Client: My target is ribosome-binding factor A from the Parcubacteria group: MTYQRYQRVSSLILAELNRILLKQLEFPAALVTMTSVEVQKDLDFAVVKVSVIPDSKEAEALKILRANRRQLQHLLLKKLNIKPMPEIRFEIDKGLAKAAEVEKVFIDIEKKEDAG
The starting nanobody is: EVQLVESGGGVVQPGGSLRLSCAASGFTVSDEFMYWYRQAAGIERELIASINALGNINYVDSVKGRFTISRDNSENTMYLQMNSLRAEDTGLYYCARRVVDPGAVGYSGGSYSLYWGQGTLVTVSS

Folding the sequences together gives this model.
Amino acid sequence: MTYQRYQRVSSLILAELNRILLKQLEFPAALVTMTSVEVQKDLDFAVVKVSVIPDSKEAEALKILRANRRQLQHLLLKKLNIKPMPEIRFEIDKGLAKAAEVEKVFIDIEKKEDAG
Amino acid sequence: EVQLVESGGGVVQPGGSLRLSCAASGFTVSDEFMYWYRQAAGIERELIASINALGNINYVDSVKGRFTISRDNSENTMYLQMNSLRAEDTGLYYCARRVVDPGAVGYSGGSYSLYWGQGTLVTVSS
Repeated sequence: MTYQRYQRVSSLILAELNRILLKQLEFPAALVTMTSVEVQKDLDFAVVKVSVIPDSKEAEALKILRANRRQLQHLLLKKLNIKPMPEIRFEIDKGLAKAAEVEKVFIDIEKKEDAG
Repeated sequence: EVQLVESGGGVVQPGGSLRLSCAASGFTVSDEFMYWYRQAAGIERELIASINALGNINYVDSVKGRFTISRDNSENTMYLQMNSLRAEDTGLYYCARRVVDPGAVGYSGGSYSLYWGQGTLVTVSS
């Protein structure tokens, strides 16, 4: 698979996982999003970075995601029809979690100024 | 056009059984987060069971072991098998579909609403 195909597959998986996350999953008292997907060269794995706010809910969110991994894998294959579909694995995105907190603050400020 | 049509309600004695159906059109039931709710006279609708596209099934404690949610993709229909019915199970039974706000895509904290069917009446009495 070429480098460009790996990037396209990663983008497709990321977009679909974020759609599924909202539509099918619930994370009590937490904001959860998928921030990036990196597909390995031999298509064995796709590492999905996950942002969780607040940080205290990271373990619970990973538990929910991992408990649903096989079903998420199945739904991804059905929706995207990518063959072979890399095995998805979830990891916390510590760097982007911090960036997302900062971006959220800027978005809230911007909304108040627009309304104000 | 999206429609949800419940059927299968009726009058049954305590200890009896009923099977409710929720026939859907305009979308695929197996792709959705689907619910059964019930409403007794004078109170708010109560969630009783749910099933989502990942195969996760949940029941409230009052119906666990007596009610079974299922779906049939060939009929595009969700079911609620109700066994060991009790007088307190009397009410209007609704199916519902989760509808996600367009701007909420991308994180779990986004809002959603429910699209309701019309309801089917279940009466459990001697």
How does it sit?

Consultant: All structures and binding effects here are computed estimates, untested by experiment. Numbering runs sequentially along each chain.

In CDR1, E32 forms a salt bridge with target K23. Binder D31, F33, N52 and A53 surround target Q24, while L54 in CDR2 rests against a patch including target L25, L72 and L75. In CDR3, R98 pairs with target E26, V100 and A104 cover target L22, and residues 106 to 108 meet a target strand.

Client: The first round tries V100D and G106S. V100 touches target L22 and K23, and G106's backbone hydrogen-bonds to target T33. Briefly, the effect on binding?

Consultant: They are predicted to impair it severely, leaving no reliable pose. Aspartate probably suits a leucine neighbor poorly, though either mutation could be responsible.

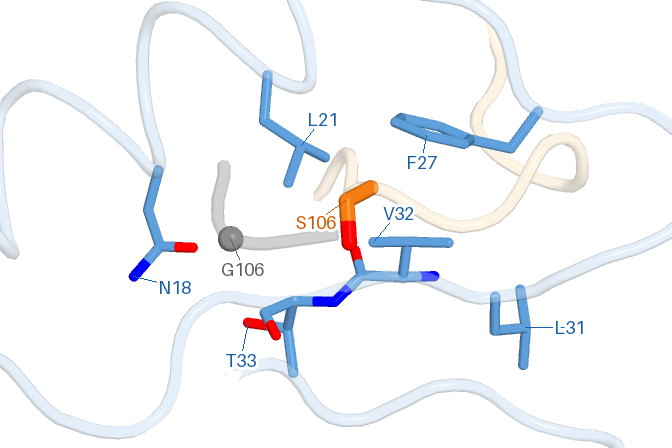
G106S is overlaid on the baseline pose near target V32 and T33, with the old residue gray, the new orange and the target blue. In every panel, a dashed line is a polar contact in that particular model; the text follows the consensus of the predictions, so the two can differ.

Client: Next come N52D, L54Y, R98H and G106A, at positions contacting target Q24, the leucine patch, E26 and T33, respectively. Does affinity go up or down?

Consultant: Far down, in the prediction, with no dependable placement. Histidine, shorter and mostly neutral, is unlikely to preserve arginine's salt bridge.

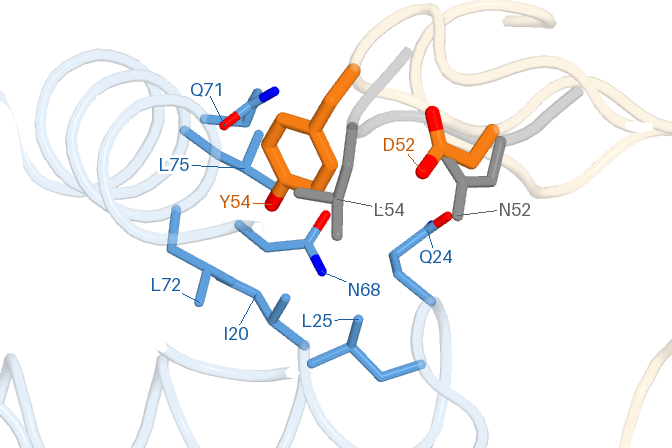
L54Y and N52D are overlaid near target Q24, L25 and L72.

Client: D31's backbone and F33's ring both meet target Q24. Do D31W and F33Y help or hurt?

Consultant: They help predicted binding, and both enter the baseline. Those contacts persist, W31 reaches target K79, and binder R98 gains a hydrogen bond to target K23's backbone. Tryptophan may bury more surface, but neither mutation is tested alone.

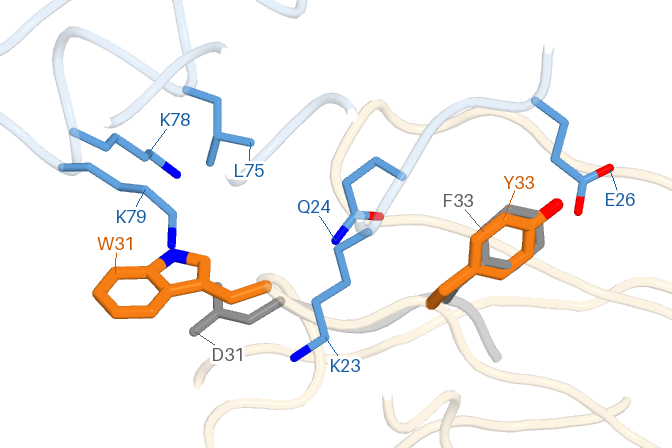
D31W and F33Y appear with target Q24 and K79.

Client: L54 sits on the leucine patch, R98 holds target K23 and E26, and Y107 grazes the strand. Would L54F, R98Y and Y107N cost grip?

Consultant: Yes, the modeled grip loosens greatly, and no clear pose emerges. Losing arginine's charge is a plausible contributor.

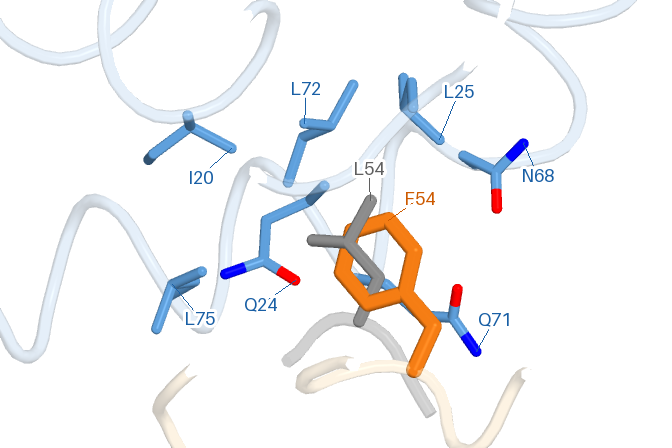
L54F appears with target L25, L72 and L75.

Client: N52 and A53 both hydrogen-bond to target Q24. Are N52R and A53L deleterious?

Consultant: Yes, strongly so in the prediction. The placement becomes uncertain, perhaps because larger side chains crowd that glutamine.

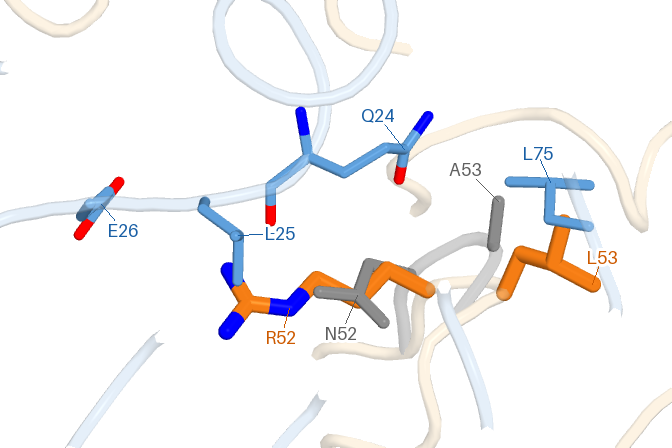
A53L and N52R are overlaid near target Q24 and E26.

Client: What about A53T, against target Q24, with Y107T, at the light strand contact?

Consultant: They greatly impair computed binding, with no settled pose. Branched threonine may fit poorly where alanine sits, or the tyrosine may matter more than it appears.

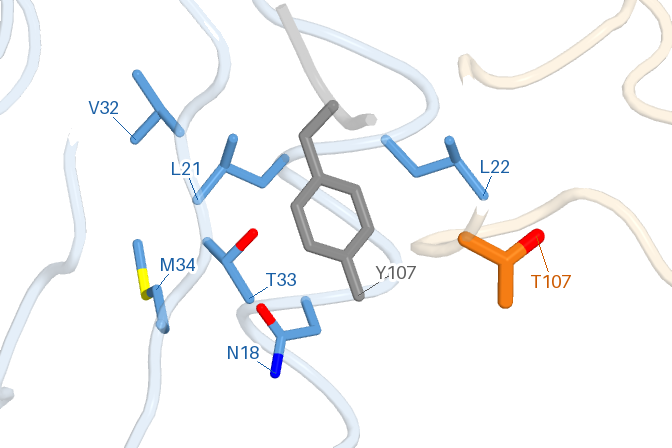
Y107T is overlaid near target L22, V32 and T33.

Client: E32 pairs with target K23, and Y33 leans on target Q24. Do E32D and Y33R push affinity up or down?

Consultant: Down, as modeled. Yet D32 keeps the salt bridge, and R33 adds one to target E26 and a hydrogen bond to target Q24's backbone. These contacts don't explain the decline.

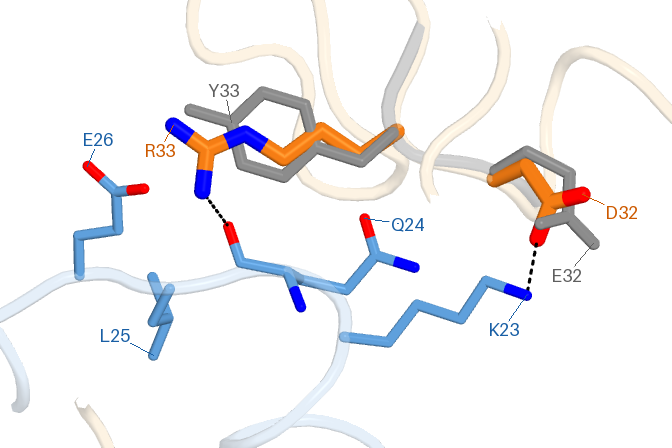
Y33R and E32D appear with target K23, Q24 and E26.

Client: Do E32R, Y33F and S108M help or hurt? The old residues contact target K23, Q24 and F27, respectively.

Consultant: They hurt predicted binding badly, and the pose is unresolved. R32 would face the target lysine, probably turning attraction into repulsion.

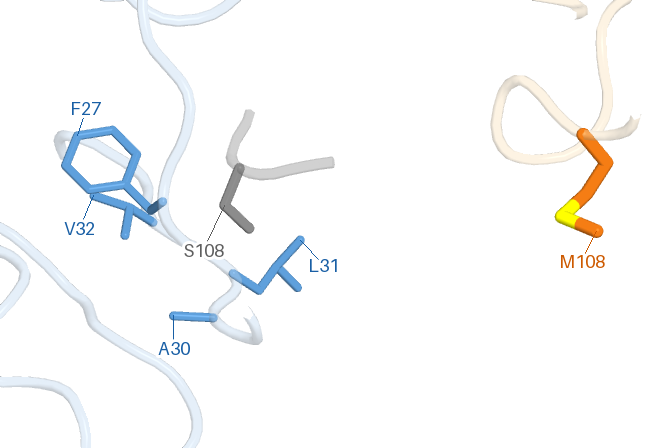
S108M is overlaid near target F27 and V32.

Client: Would N52D, L54I, Y107F and S108T loosen the grip? Those positions meet target Q24, the leucine patch, the strand and F27.

Consultant: Yes, a large loss is expected, with no convincing pose. Though conservative, these mutations add charge and branching that closely fitted sites may not tolerate.

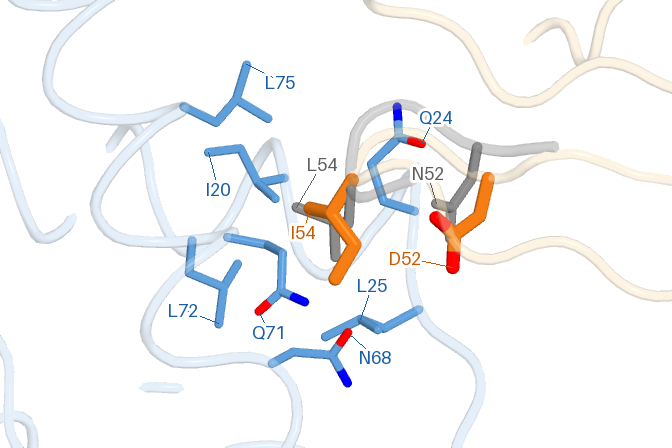
L54I and N52D are overlaid near target Q24, L25 and N68.

Client: W31 touches target Q24 and K79. Is W31Y deleterious alongside N52D, L54W and Y107F, at the sites just described?

Consultant: Yes, the prediction is far worse and gives no trustworthy placement. Tryptophan may overfill the leucine patch, but four mutations obscure the cause.

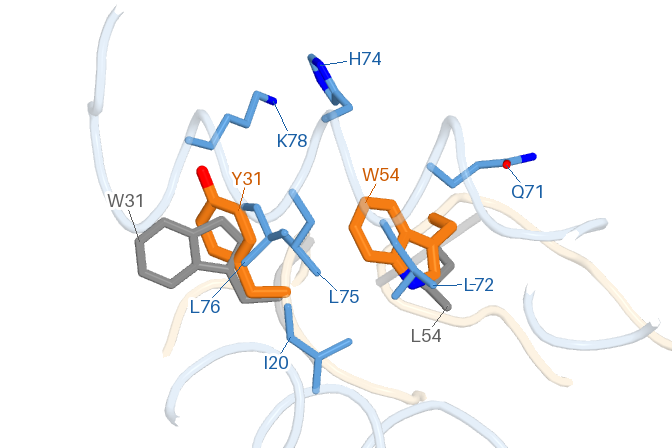
L54W and W31Y are overlaid near target L72, L75 and K78.

Client: And E32R, S108T and Y112V? E32 pairs with target K23, S108 meets target F27, and Y112 brushes target E26.

Consultant: They sharply impair modeled binding, and no firm pose results. Repulsion from target K23 is again a reasonable suspect.

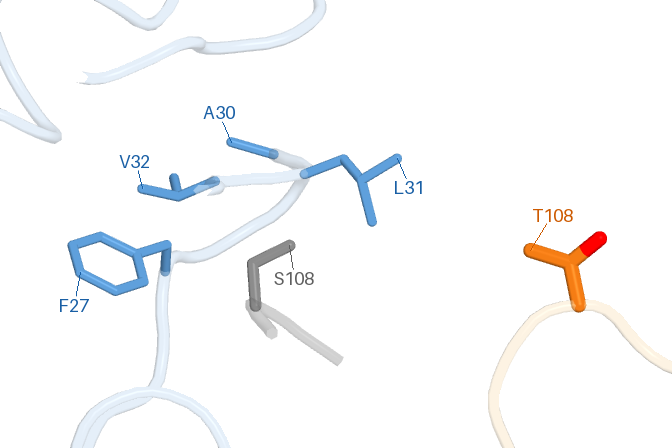
S108T is overlaid near target F27 and A30.

Client: Which way do L54F, Y107F and S108N move affinity, from their places at the target's leucine patch, strand and F27?

Consultant: Far down, by prediction. F54 adds target I20 to its contacts, F107 skims target A30 and L31, and N108 touches target P28 instead of F27. Losing the backbone hydrogen bond there may contribute.

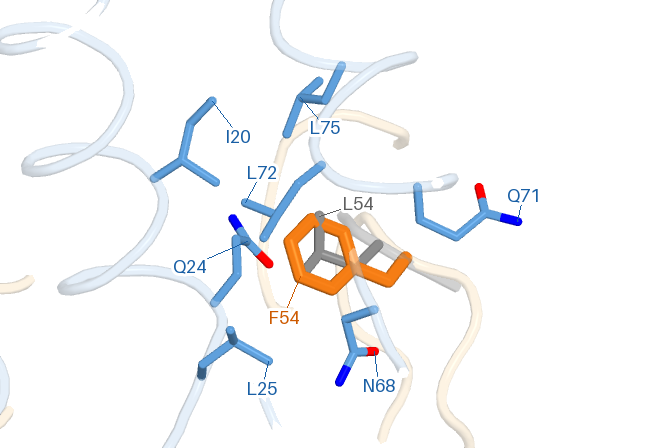
L54F appears with target I20, L25 and L72.

Client: S30, G55 and D101 have no lasting target contact, and V105 grazes target L31. Do S30E, G55N, D101L and V105I help or hurt?

Consultant: They help computed binding, so all four join the baseline. E30 forms a salt bridge with target K78, I105 brushes target L22 and L31, and the others stay uninvolved. The new charge pair is a likely contributor, though it isn't isolated.

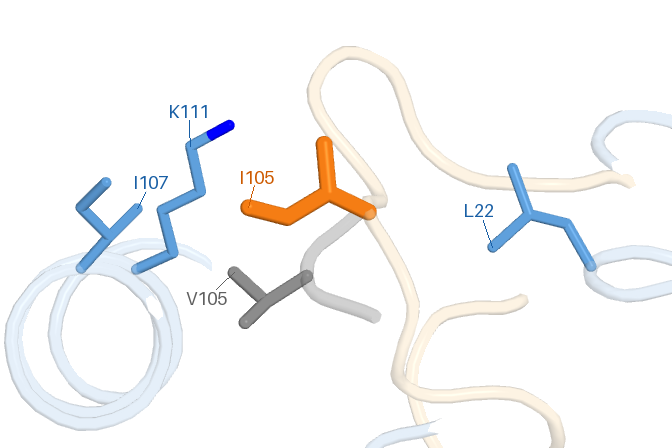
V105I appears with target L22, I107 and K111.

Client: Would W31L, E32Q, N52Y and S108Y lose grip? W31 and N52 bond to target Q24, E32 to target K23, and S108 to target F27.

Consultant: Yes, the predicted grip is much weaker, without a credible pose. Glutamine cannot keep the salt bridge, and the tyrosines may crowd small polar sites.

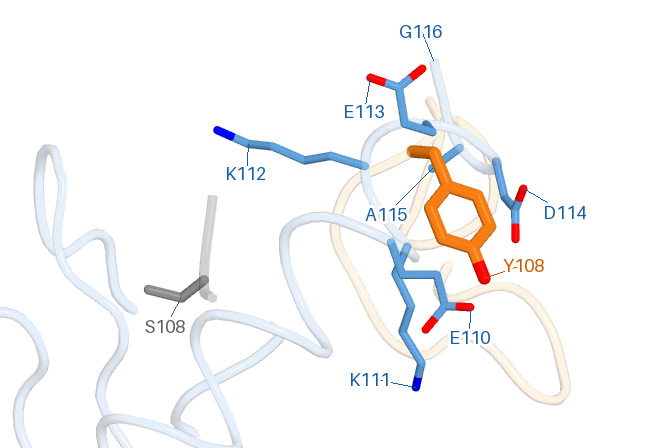
S108Y is overlaid near target E110 and K111.

Client: Are E30L, Y33R, G103N and G106R deleterious? E30, Y33 and G106 contact target K78, Q24 and V32, respectively, while G103 has no steady partner.

Consultant: Yes, predicted binding falls. R33 again pairs with target E26 and N103 stays free, but L30 loses the salt bridge and R106 the backbone hydrogen bond. Those losses may outweigh the gain.

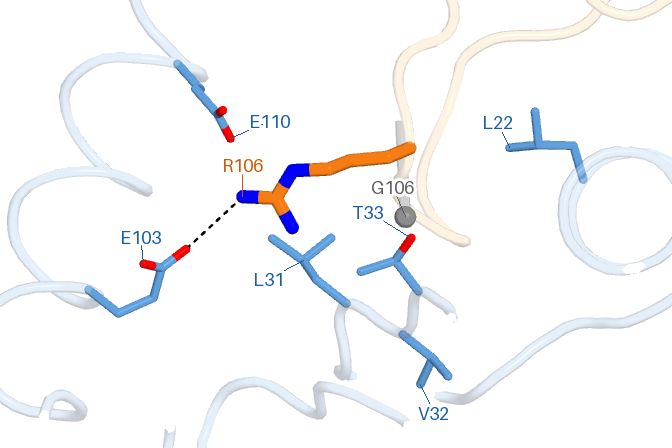
G106R appears with target L31, V32 and T33.

Client: N58, G110 and Y112 make no consistent target contact in this baseline. What do N58K, G110D and Y112V do?

Consultant: They improve modeled binding and are all kept. K58 forms a salt bridge with target E26, V112 grazes target L22, and D110 stays uninvolved. Binder R98 now hydrogen-bonds to the backbone of target L22 and L25 rather than K23. Both the charge pair and this rearrangement may help.

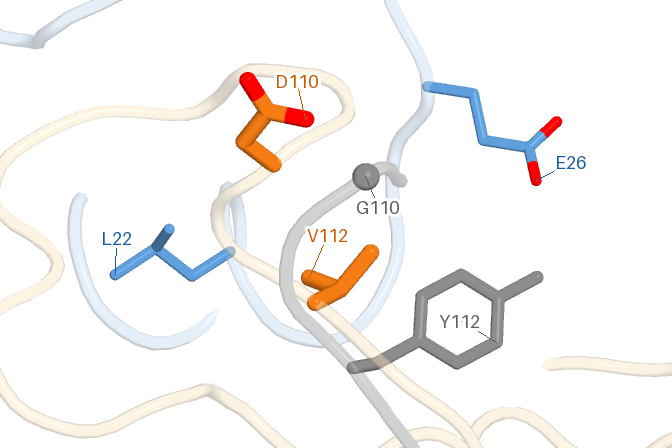
Y112V and G110D appear with target L22 and E26.

Client: Up or down for E30D, Y33R, L54V and A104S? On the target, the first position meets K78, the second Q24 and E26, the third the leucine patch, and the fourth L22.

Consultant: Predicted affinity drops steeply, leaving the pose uncertain. Smaller valine and polar serine may weaken two hydrophobic contacts at once.

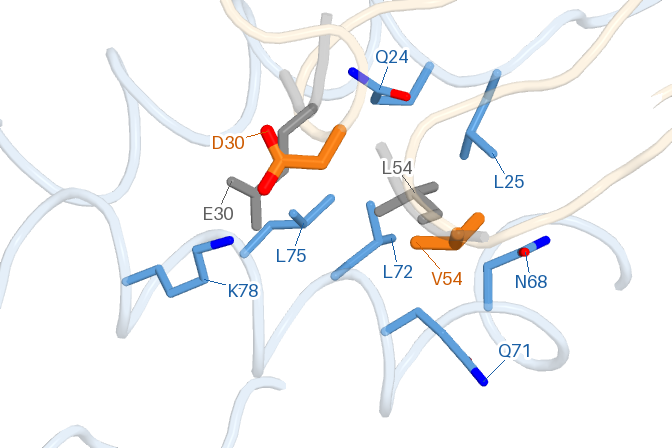
L54V and E30D appear with target L72, L75 and K78.

Client: Do E30S, W31D, Y33K and G109R help or hurt? E30 pairs with target K78, W31 covers target L75, K78 and K79, Y33 touches target Q24 and E26, and G109 lacks a partner.

Consultant: Neither: predicted binding is about the same, so the baseline stays. The E30 salt bridge and tryptophan packing disappear, while K33 replaces binder K58 in pairing with target E26. The contacts don't clearly explain why this costs so little.

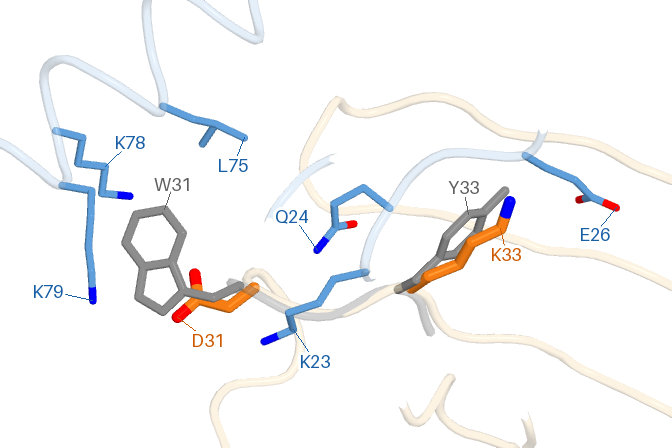
W31D and Y33K appear with target Q24, E26 and K79.

Client: Which design comes out best overall?

Consultant: The one carrying S30E, D31W, F33Y, G55N, N58K, D101L, V105I, G110D and Y112V. It has a confidently modeled interface and is predicted to bind far better than the start: EVQLVESGGGVVQPGGSLRLSCAASGFTVEWEYMYWYRQAAGIERELIASINALNNIKYVDSVKGRFTISRDNSENTMYLQMNSLRAEDTGLYYCARRVVLPGAIGYSGDSVSLYWGQGTLVTVSS

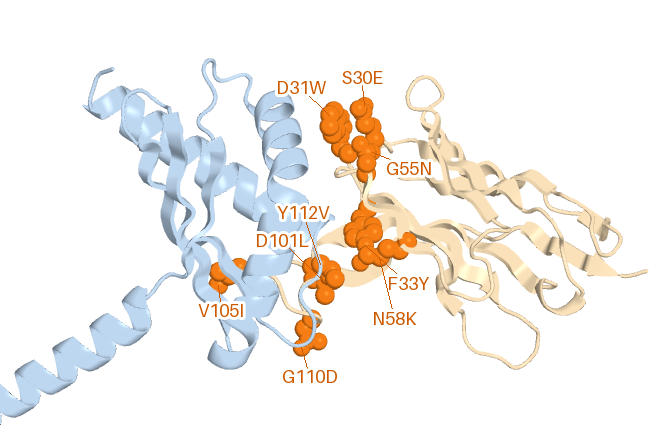
The final complex shows the target in pale blue, the binder in pale orange and the mutated side chains as orange spheres.

Client: So what does this target want from a binder?

Consultant: The predictions favor a preserved core with additions at its edges. Keep compact N52 and A53 bonding to target Q24, N56 bonding to target N68, L54 on the leucine patch, and nonpolar V100 and A104 over target L22. Match the charges, with E32 facing target K23 and R98 facing target E26.

Around that core, they favor E30 near target K78, K58 near target E26, and aromatics at binder positions 31 and 33, although a variant lacking E30 and both aromatics fares similarly. They disfavor combinations that put arginine at binder position 32 or 33, enlarge A53 or S108, or replace N52, L54 or R98. Since every round changes several residues, each single-position preference remains an inference.